# Designing a Helical Binder for the Acidic Face of ArdA

A phenylalanine sits in a surface loop crowded with aspartates, an aromatic ring surrounded by negative charge. It belongs to an antirestriction protein (ArdA) from Bacteroidota, a family known for mimicking DNA. Beside the loop, strands carry many glutamates, with a few greasy side chains between them. The design question is how a binder should divide its surface between charge and greasy contact.

Target sequence: MKGLTLEIKPLEGFGELEFGSTPDEAIRYLGEPTEEEFIEEDDDFDESMIQYFDDHGISIFYEEVDGLFLSNVETENPETILFGAKVFELTIDEVINLMKENGYSDYEIEEIDLEDNEEEKGQWLIFDDALIDFLFEEGKLSNINWGAPLDDDDYYDDDED

Starting design, a 63-residue minibinder of three helices: PSRRERGRYQLMKIILKKIIIKYGDELTEEEIEEIIEIASEKLEVSYEAADEAMRFLLRRLNR

The two are predicted to dock like this:
Amino acid sequence: MKGLTLEIKPLEGFGELEFGSTPDEAIRYLGEPTEEEFIEEDDDFDESMIQYFDDHGISIFYEEVDGLFLSNVETENPETILFGAKVFELTIDEVINLMKENGYSDYEIEEIDLEDNEEEKGQWLIFDDALIDFLFEEGKLSNINWGAPLDDDDYYDDDED
Amino acid sequence: PSRRERGRYQLMKIILKKIIIKYGDELTEEEIEEIIEIASEKLEVSYEAADEAMRFLLRRLNR
């Protein structure tokens, strides 16, 4: 069997694994998770789950609707592909250009202080239209998280104000 | 932060985003503070980090 293709597909999924997949489908694609965490339902919060695939640097997030369905993927794997590029090799400006070339020109940057080191700075690069957040730590891309579109009744007031 | 801490933090952000999209215009400051406290306890994220995430998401999503 050829190796796993680690491709981000904005709004669709990760490689051959689509948003809306079940935990069992993710296991068939990625193998056994290293660990799973369950967050129990309460009055304010629906049930959620995270599968951690430490050997791949991947985490899979699930929200409960009618069962647990894959809603977000997170990657720290340096071999990750986005729009044909090894995205972890790119600078923040190169990521911005890559996204723009592929139809996602609106972004925000939020600067953060990295808690463990006063000299270290982080930046969130956020593309709401693609539902992708890029984390840069000390100028280097370290984490990407992207998610499924919400259904229409979950959108805030339509973006066309 | 460890991968587990980052995972819980990211899940918190996913949940908070859904709450804001569904109820943002209807949330009072007291309700926002209660949501932050519950999220912090439930996902084992510091109150300060949860507060910062919630306030950022409110600003971004309510414009």

The ring is Phe45, flanked by Asp42, Asp44 and Asp46. Helix 1 of the binder crosses the strands, helix 2 lies beside the loop, and helix 3 reaches Glu108, Glu110 and Ile126 of the target. Each variant edits the best design so far, called the baseline, which is at first the starting design. Structures and verdicts on binding alike are computed; nothing here has been measured.

## The middle of helix 1 and its surroundings

The first variant edits glutamine 10 to arginine, isoleucine 20 to valine and isoleucine 38 to lysine. Gln10, on helix 1, packs against the target's Phe61, Trp124 and Asn145 and hydrogen-bonds to Glu74. Ile38, on helix 2, lies on Phe45, while Ile20 has no steady target contact. The variant is a poorer predicted binder, so the baseline stays. Yet Arg10 forms salt bridges with Glu74 and Asp133, and Lys38 forms one with Asp44 while keeping Phe45. The contacts do not explain the drop.

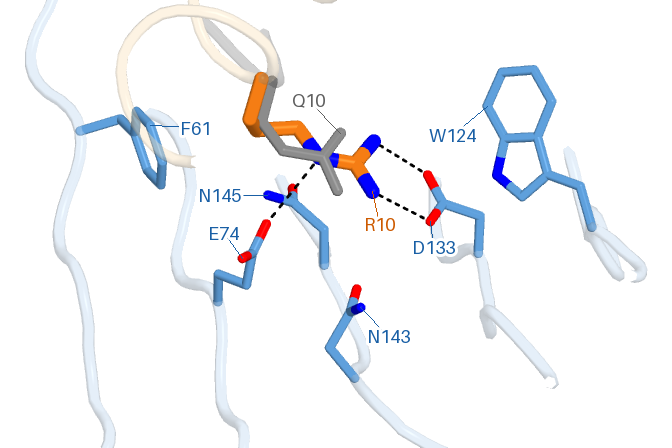
Glutamine 10 to arginine, old side chain in gray and new one in orange, with target residues including Glu74, Trp124 and Asp133 in blue. These views use one predicted model apiece and draw its polar contacts as dashes; the text counts only contacts that most of the models share.

The next variant edits arginine 3 to serine, tyrosine 9 to arginine and isoleucine 15 to valine. At the start of helix 1, Arg3 packs on the target's Tyr52 and Gly57 and forms salt bridges with Asp54 and Glu76. Tyr9 only grazes Trp124, and Ile15 packs on Phe45. The calculation disfavors this set, and the baseline is unchanged. Ser3 makes only slight contact with Tyr52 and Asp54, Arg9 finds no steady partner, and Val15 stays on Phe45. A likely reason is that serine has no charge to offer the two acids.

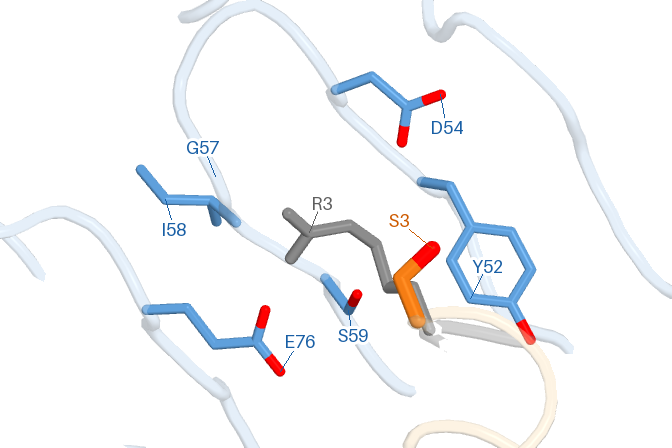
Arginine 3 to serine, near Tyr52, Asp54 and Glu76 of the target.

Three phenylalanines come next: leucine 11, lysine 13 and arginine 60 are all edited to phenylalanine. Leu11 packs on the target's Ile39, Ser48, Ile50 and Phe61. Lys13 forms a salt bridge with Asp133. On helix 3, Arg60 packs on Glu108, Ile126 and Asp128, with a salt bridge to Asp128. Predicted affinity is much lower, and none of the edits is kept. Phe11 holds the same four residues, Phe13 packs on Trp124, and Phe60 keeps its packing without the salt bridge. Losing two positive charges beside acids probably matters, though the edits cannot be separated.

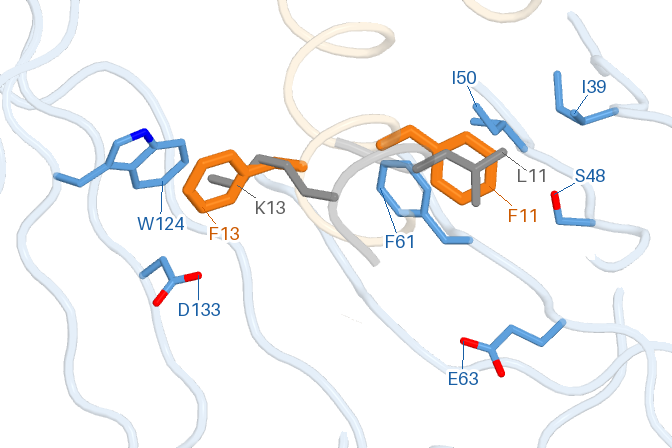
Leucine 11 and lysine 13 to phenylalanine, near Ile50, Phe61, Trp124 and Asp133 of the target.

Another variant edits arginine 4 to methionine, leucine 11 to isoleucine and arginine 60 to aspartate. Arg4 packs on the target's Glu35 and Tyr52 and forms salt bridges with Glu35 and Asp54; Leu11 and Arg60 have the contacts just described. This combination is predicted to weaken binding greatly, so the baseline holds. Met4 packs on Glu35, Glu37 and Tyr52 but pairs with no acid. Ile11 keeps all four of leucine's contacts. Asp60 now sits close to Glu108 and Asp128, where like charges probably repel.

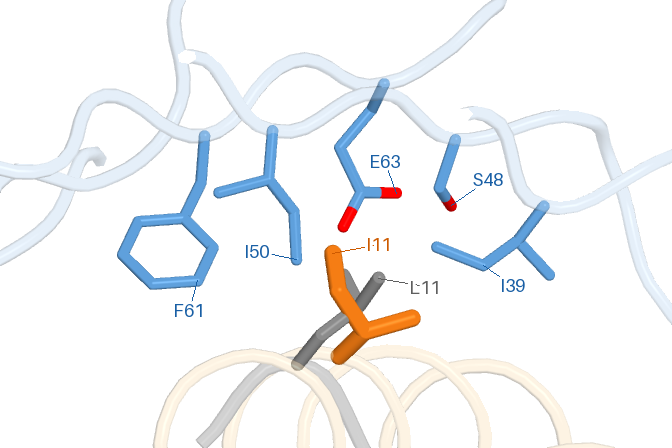
Leucine 11 to isoleucine, near Ile39, Ser48, Ile50 and Phe61 of the target.

A milder set edits isoleucine 14 to leucine, lysine 22 to arginine and aspartate 25 to glutamate. Ile14 packs on the target's Phe61 and Asn72; the other two residues have no steady target contact. The variant is predicted to be about level with the baseline, which stays in place. Leu14 keeps both contacts, Arg22 still has none, and Glu25 comes near Glu160, another negative charge. Each edit preserves the character of the side chain, which may be why so little changes.

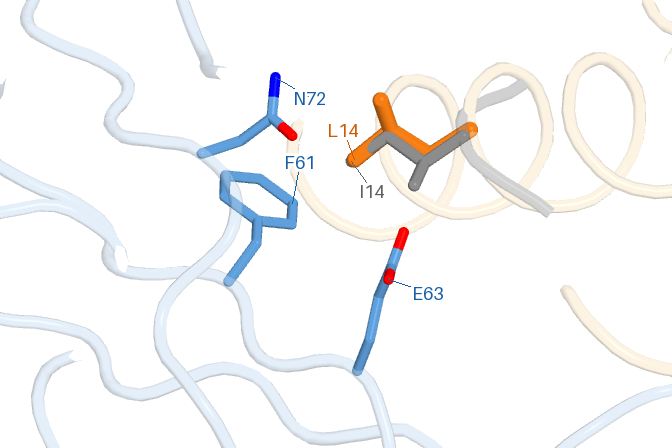
Isoleucine 14 to leucine, near Phe61, Glu63 and Asn72 of the target.

## The phenylalanine loop and the reach of helix 3

Here glutamine 10 to arginine and isoleucine 38 to lysine return, joined by phenylalanine 56 to tryptophan. Phe56, on helix 3, packs on the target's Glu110 and Ile126. This variant is a better predicted binder, and all three edits are carried forward. Arg10 and Lys38 make the same salt bridges as in the first variant. Trp56 keeps both of phenylalanine's contacts, packs on Trp124 and hydrogen-bonds to Glu110. The first variant had valine 20 instead of this tryptophan, so either the tryptophan helps or the valine costs something; the comparison cannot say which.

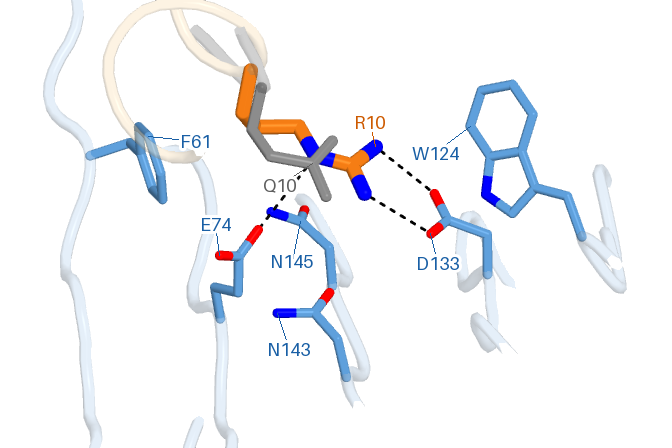
Glutamine 10 to arginine, near Phe61, Glu74, Asp133 and Asn145 of the target.

From this new baseline, isoleucine 15 is edited to methionine, and glutamates 34 and 37 to arginine. Ile15 packs on the target's Phe45, while neither glutamate has a steady target contact. The calculation favors the variant, and its three edits join the baseline. Met15 touches Ile39 as well as Phe45, Arg34 forms a salt bridge with Asp44, and Arg37 still makes no steady contact. Replacing negative charge with positive near an acidic loop plausibly helps, but the credit is shared.

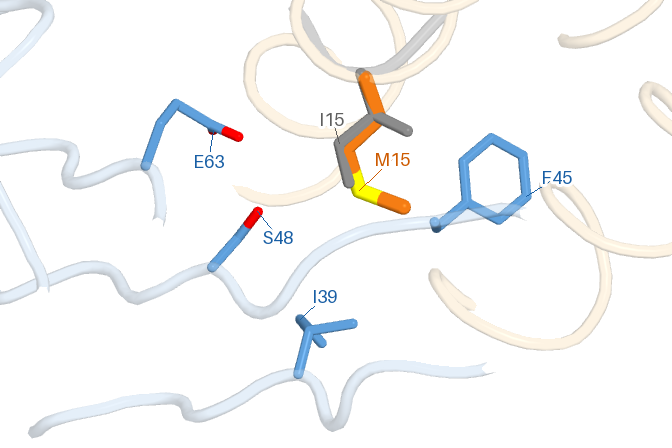
Isoleucine 15 to methionine, near Ile39, Phe45 and Ser48 of the target.

The next variant edits arginine 8 to lysine, lysine 13 to histidine and isoleucine 21 to glutamate. Arg8 packs on the target's Glu37 and forms a salt bridge with it, Lys13 grazes Trp124, and Ile21 packs on Leu150 and Tyr155. Together the edits are predicted to be harmful, and the baseline stays. Lys8 keeps both interactions and His13 packs on Trp124, but Glu21 has no steady contact. The loss of greasy packing at position 21 is the likeliest cause.

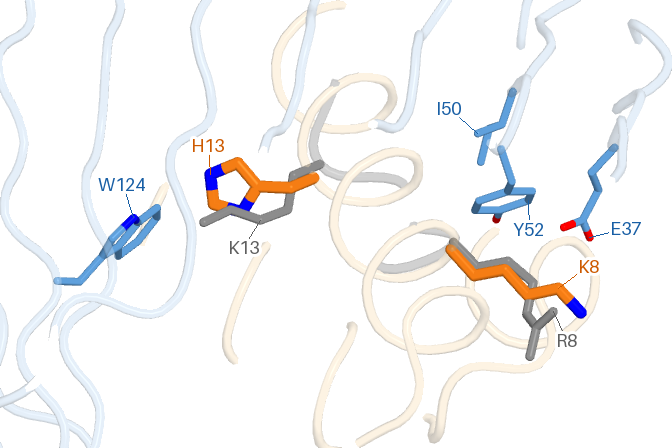
Arginine 8 to lysine and lysine 13 to histidine, near Glu37, Tyr52 and Trp124 of the target.

Arginine 4 to aspartate, methionine 15 to phenylalanine and tryptophan 56 to lysine come together next. Arg4 still pairs with the target's Glu35 and Asp54 and packs on Tyr52, Met15 covers Ile39 and Phe45, and Trp56 touches Glu110 and Ile126. The result is a far poorer predicted binder, and nothing is adopted. Asp4 lies close to Glu35 and Glu37. Phe15 keeps Phe45 but exchanges Ile39 for Ser48, and Lys56 keeps Glu110 but loses Ile126. Repulsion at position 4 is a probable contributor.

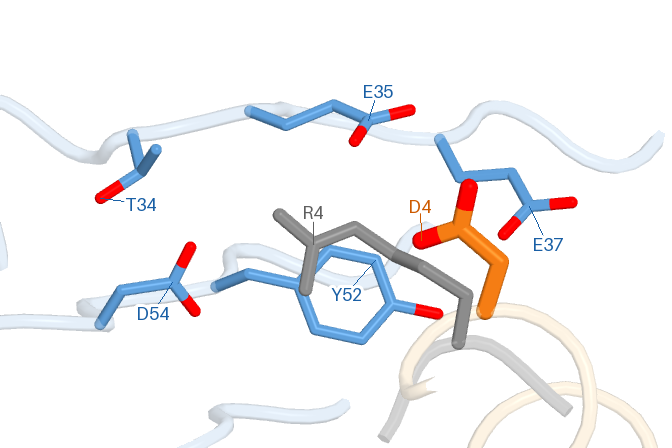
Arginine 4 to aspartate, near Glu35, Glu37, Tyr52 and Asp54 of the target.

## The polar row of helix 1 and its partners

This variant edits proline 1 to phenylalanine, arginine 6 to glutamate and arginine 34 to tyrosine. Pro1 grazes the target's Glu115. Arg6 packs on Glu74 and Asn143 and forms salt bridges with Glu76 and Glu137, and Arg34 pairs with Asp44. Predicted affinity is lower, so the baseline remains. Phe1 only grazes Asp116, Glu6 sits near Glu74, and Tyr34 packs on Asp44 and hydrogen-bonds to it. The reversed charge at position 6 probably costs most.

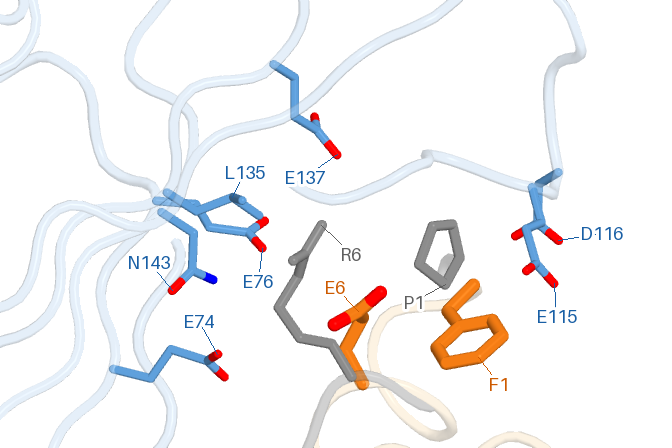
Arginine 6 to glutamate and proline 1 to phenylalanine, near Glu74, Glu76, Glu115 and Glu137 of the target.

Leucine 11 to phenylalanine is tried again, with alanine 39 to methionine and arginine 60 to tyrosine. In the current baseline Leu11 packs on the target's Ser48, Ile50 and Phe61, Ala39 packs on Phe45, and Arg60 forms salt bridges with Glu108 and Asp128. The calculation strongly disfavors the change, and the baseline stands. Phe11 gains Ile39, Met39 stays on Phe45, and Tyr60 packs on both acids without a charge to pair with them. That missing charge may explain part of the drop.

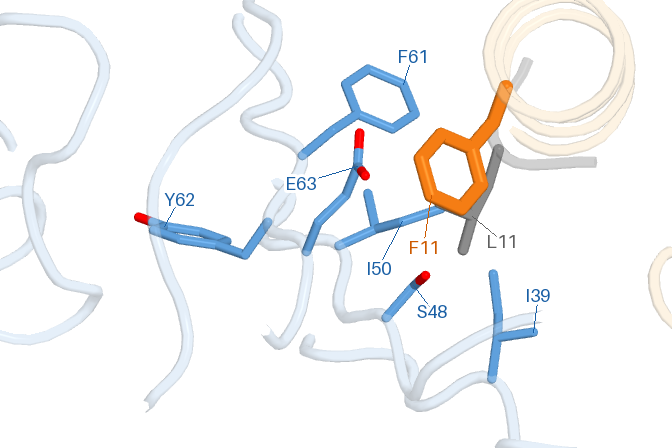
Leucine 11 to phenylalanine, near Ile39, Ser48, Ile50 and Phe61 of the target.

Another variant returns arginine 10 to glutamine and edits lysine 13 to glutamate and alanine 39 to glycine. Arg10 packs on the target's Phe61 and Asn145, forms salt bridges with Glu74 and Asp133, and hydrogen-bonds to Asn143. Lys13 grazes Trp124, and Ala39 packs on Phe45. The variant is predicted to bind less well, and the edits are dropped. Gln10 retains only the packing, Glu13 has no steady contact, and Gly39 just grazes Phe45. The lost charge pairs at position 10 are a reasonable suspect.

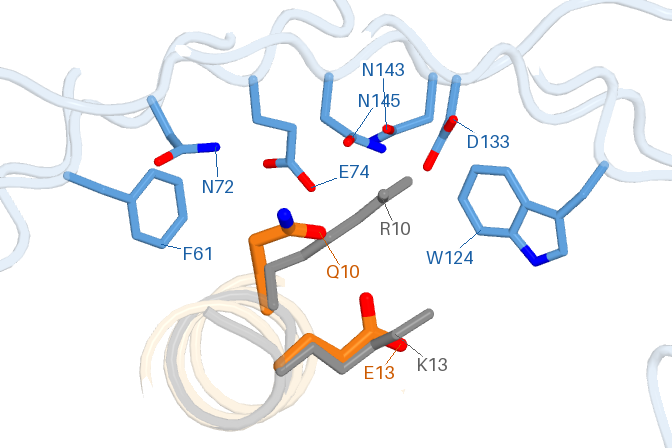
Arginine 10 to glutamine and lysine 13 to glutamate, near Phe61, Glu74, Trp124 and Asp133 of the target.

Next, arginine 4 is edited to phenylalanine, isoleucine 19 to leucine and lysine 42 to methionine. Arg4 has its usual acidic partners, and Ile19 packs on the target's Phe45. Lys42 packs on Asp42 and Phe45, forms a salt bridge with Asp42 and hydrogen-bonds to the backbone of Glu40. This is a poorer predicted binder, and the baseline is kept. Phe4 packs on Glu35, Glu37 and Tyr52, Leu19 stays on Phe45, and Met42 keeps only its packing. Greasy contact survives while two charges disappear, which probably accounts for the loss.

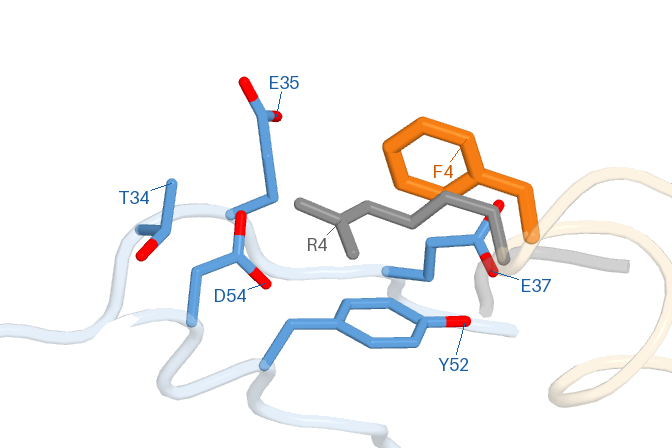
Arginine 4 to phenylalanine, near Glu35, Glu37, Tyr52 and Asp54 of the target.

Proline 1 to lysine, glycine 7 to alanine and arginine 8 to lysine form another set. Pro1 grazes the target's Glu115, Gly7 lightly touches Ile50, Tyr52 and Phe61, and Arg8 pairs with Glu37. The set is predicted to weaken binding, leaving the baseline as it was. Locally the contacts look sound: Lys1 gains a salt bridge with Glu115, Ala7 packs on Tyr52 and Phe61, and Lys8 keeps Glu37. Nearby, however, Arg3 loses Tyr52 and Arg10 loses Glu74. Why is not clear from the contacts.

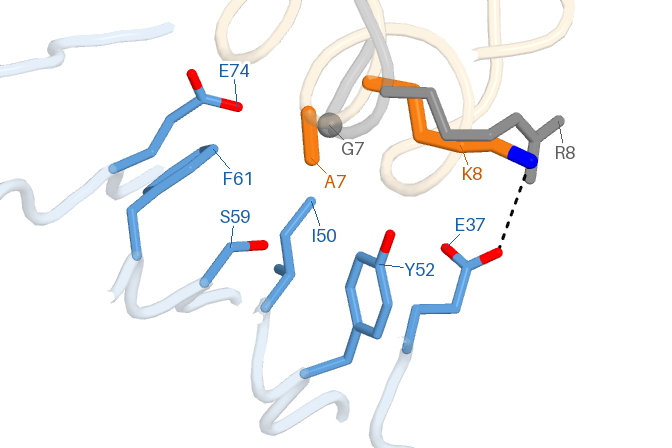
Glycine 7 to alanine and arginine 8 to lysine, near Glu37, Tyr52 and Phe61 of the target.

Three arginines are edited at once in the next variant: 4 to glutamine, and 6 and 60 to glycine. Between them they pair with the target's Glu35, Asp54, Glu76, Glu137, Glu108 and Asp128. Predicted affinity falls, and the baseline is retained. Gln4 hydrogen-bonds to Glu35 and packs on Tyr52, whereas Gly6 and Gly60 have no steady contact. The simplest reading is the loss of three positive charges from an acidic site.

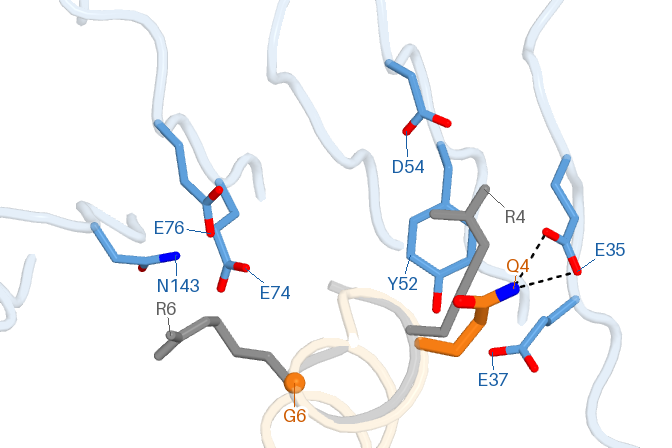
Arginine 4 to glutamine and arginine 6 to glycine, near Glu35, Asp54, Glu76 and Asn143 of the target.

Arginine 4 to tyrosine, arginine 6 to threonine and isoleucine 14 to leucine are now combined. The arginines hold the acids named above, and Ile14 packs on the target's Phe61, Glu63 and Asn72. The variant is a much poorer predicted binder, so the baseline does not change. The modelled binder also shifts on the target. Tyr4 packs on Ile112 and Leu114 and hydrogen-bonds to the backbone of Asp113, Thr6 hydrogen-bonds to Glu74 and Asn143, and Leu14 merely grazes Glu63 and Ser71. Losing both arginine charges may have loosened the original placement.

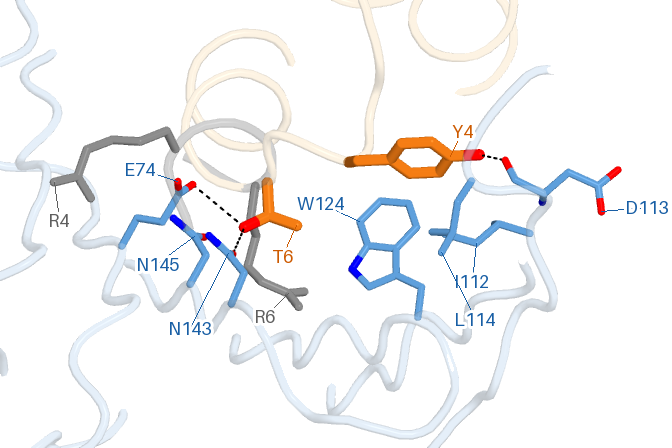
Arginine 4 to tyrosine and arginine 6 to threonine, with the old binder laid onto the new pose near Glu74, Asp113, Leu114 and Asn143 of the target.

## The assembled interface

The best design overall is the baseline that gained methionine 15, arginine 34 and arginine 37 on top of arginine 10, lysine 38 and tryptophan 56. It is a far better predicted binder than the starting design, and its modelled interface is confident.

Best design: PSRRERGRYRLMKIMLKKIIIKYGDELTEEEIERIIRKASEKLEVSYEAADEAMRWLLRRLNR

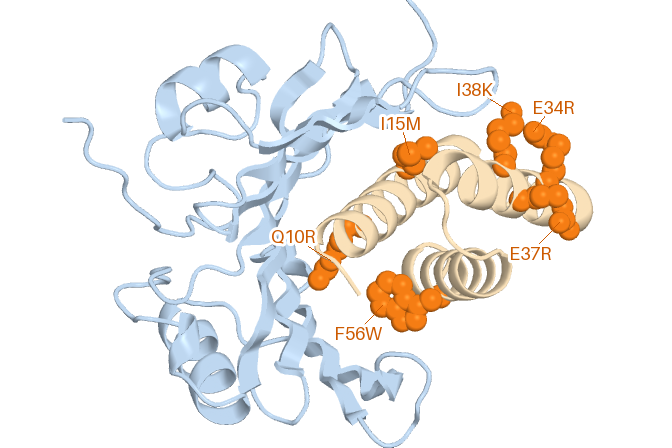
The whole complex, target in pale blue and binder in pale orange, with side chains that differ from the starting design as orange spheres.

## What this target wants from a binder

The predictions favor a row of positive side chains on helix 1. Position 4 has the broadest evidence: methionine, aspartate, phenylalanine, glutamine and tyrosine all appear in poorer variants, though always with other edits. Arginine also looks best at 3 and 6, and at 60 on helix 3, with the same caution. Arginine 10 fits its acidic neighbors, but it appears in both a poorer and a better variant, so its own effect is unproven. Arginine 8 to lysine keeps its contacts, yet both variants carrying it score lower for reasons left open.

Around Phe45, the favored pattern is greasy contact edged with positive charge: methionine at 15, alanine at 39, and lysine at 38 and 42, with arginine at 34 facing Asp44. Leucine at 11 and isoleucine at 21 suit the greasy patches; leucine appears tolerable at 14. Tryptophan at 56 belongs to a favored set, touching both Glu110 and Ile126.

What to avoid most is negative charge facing the target's acids, as at positions 4, 6 and 60. Greasy or neutral replacements for the paired arginines are also a poor bet, even when they keep good packing. Since most edits were tested in groups, single changes at 10, 11, 56 and 8 would teach the most next.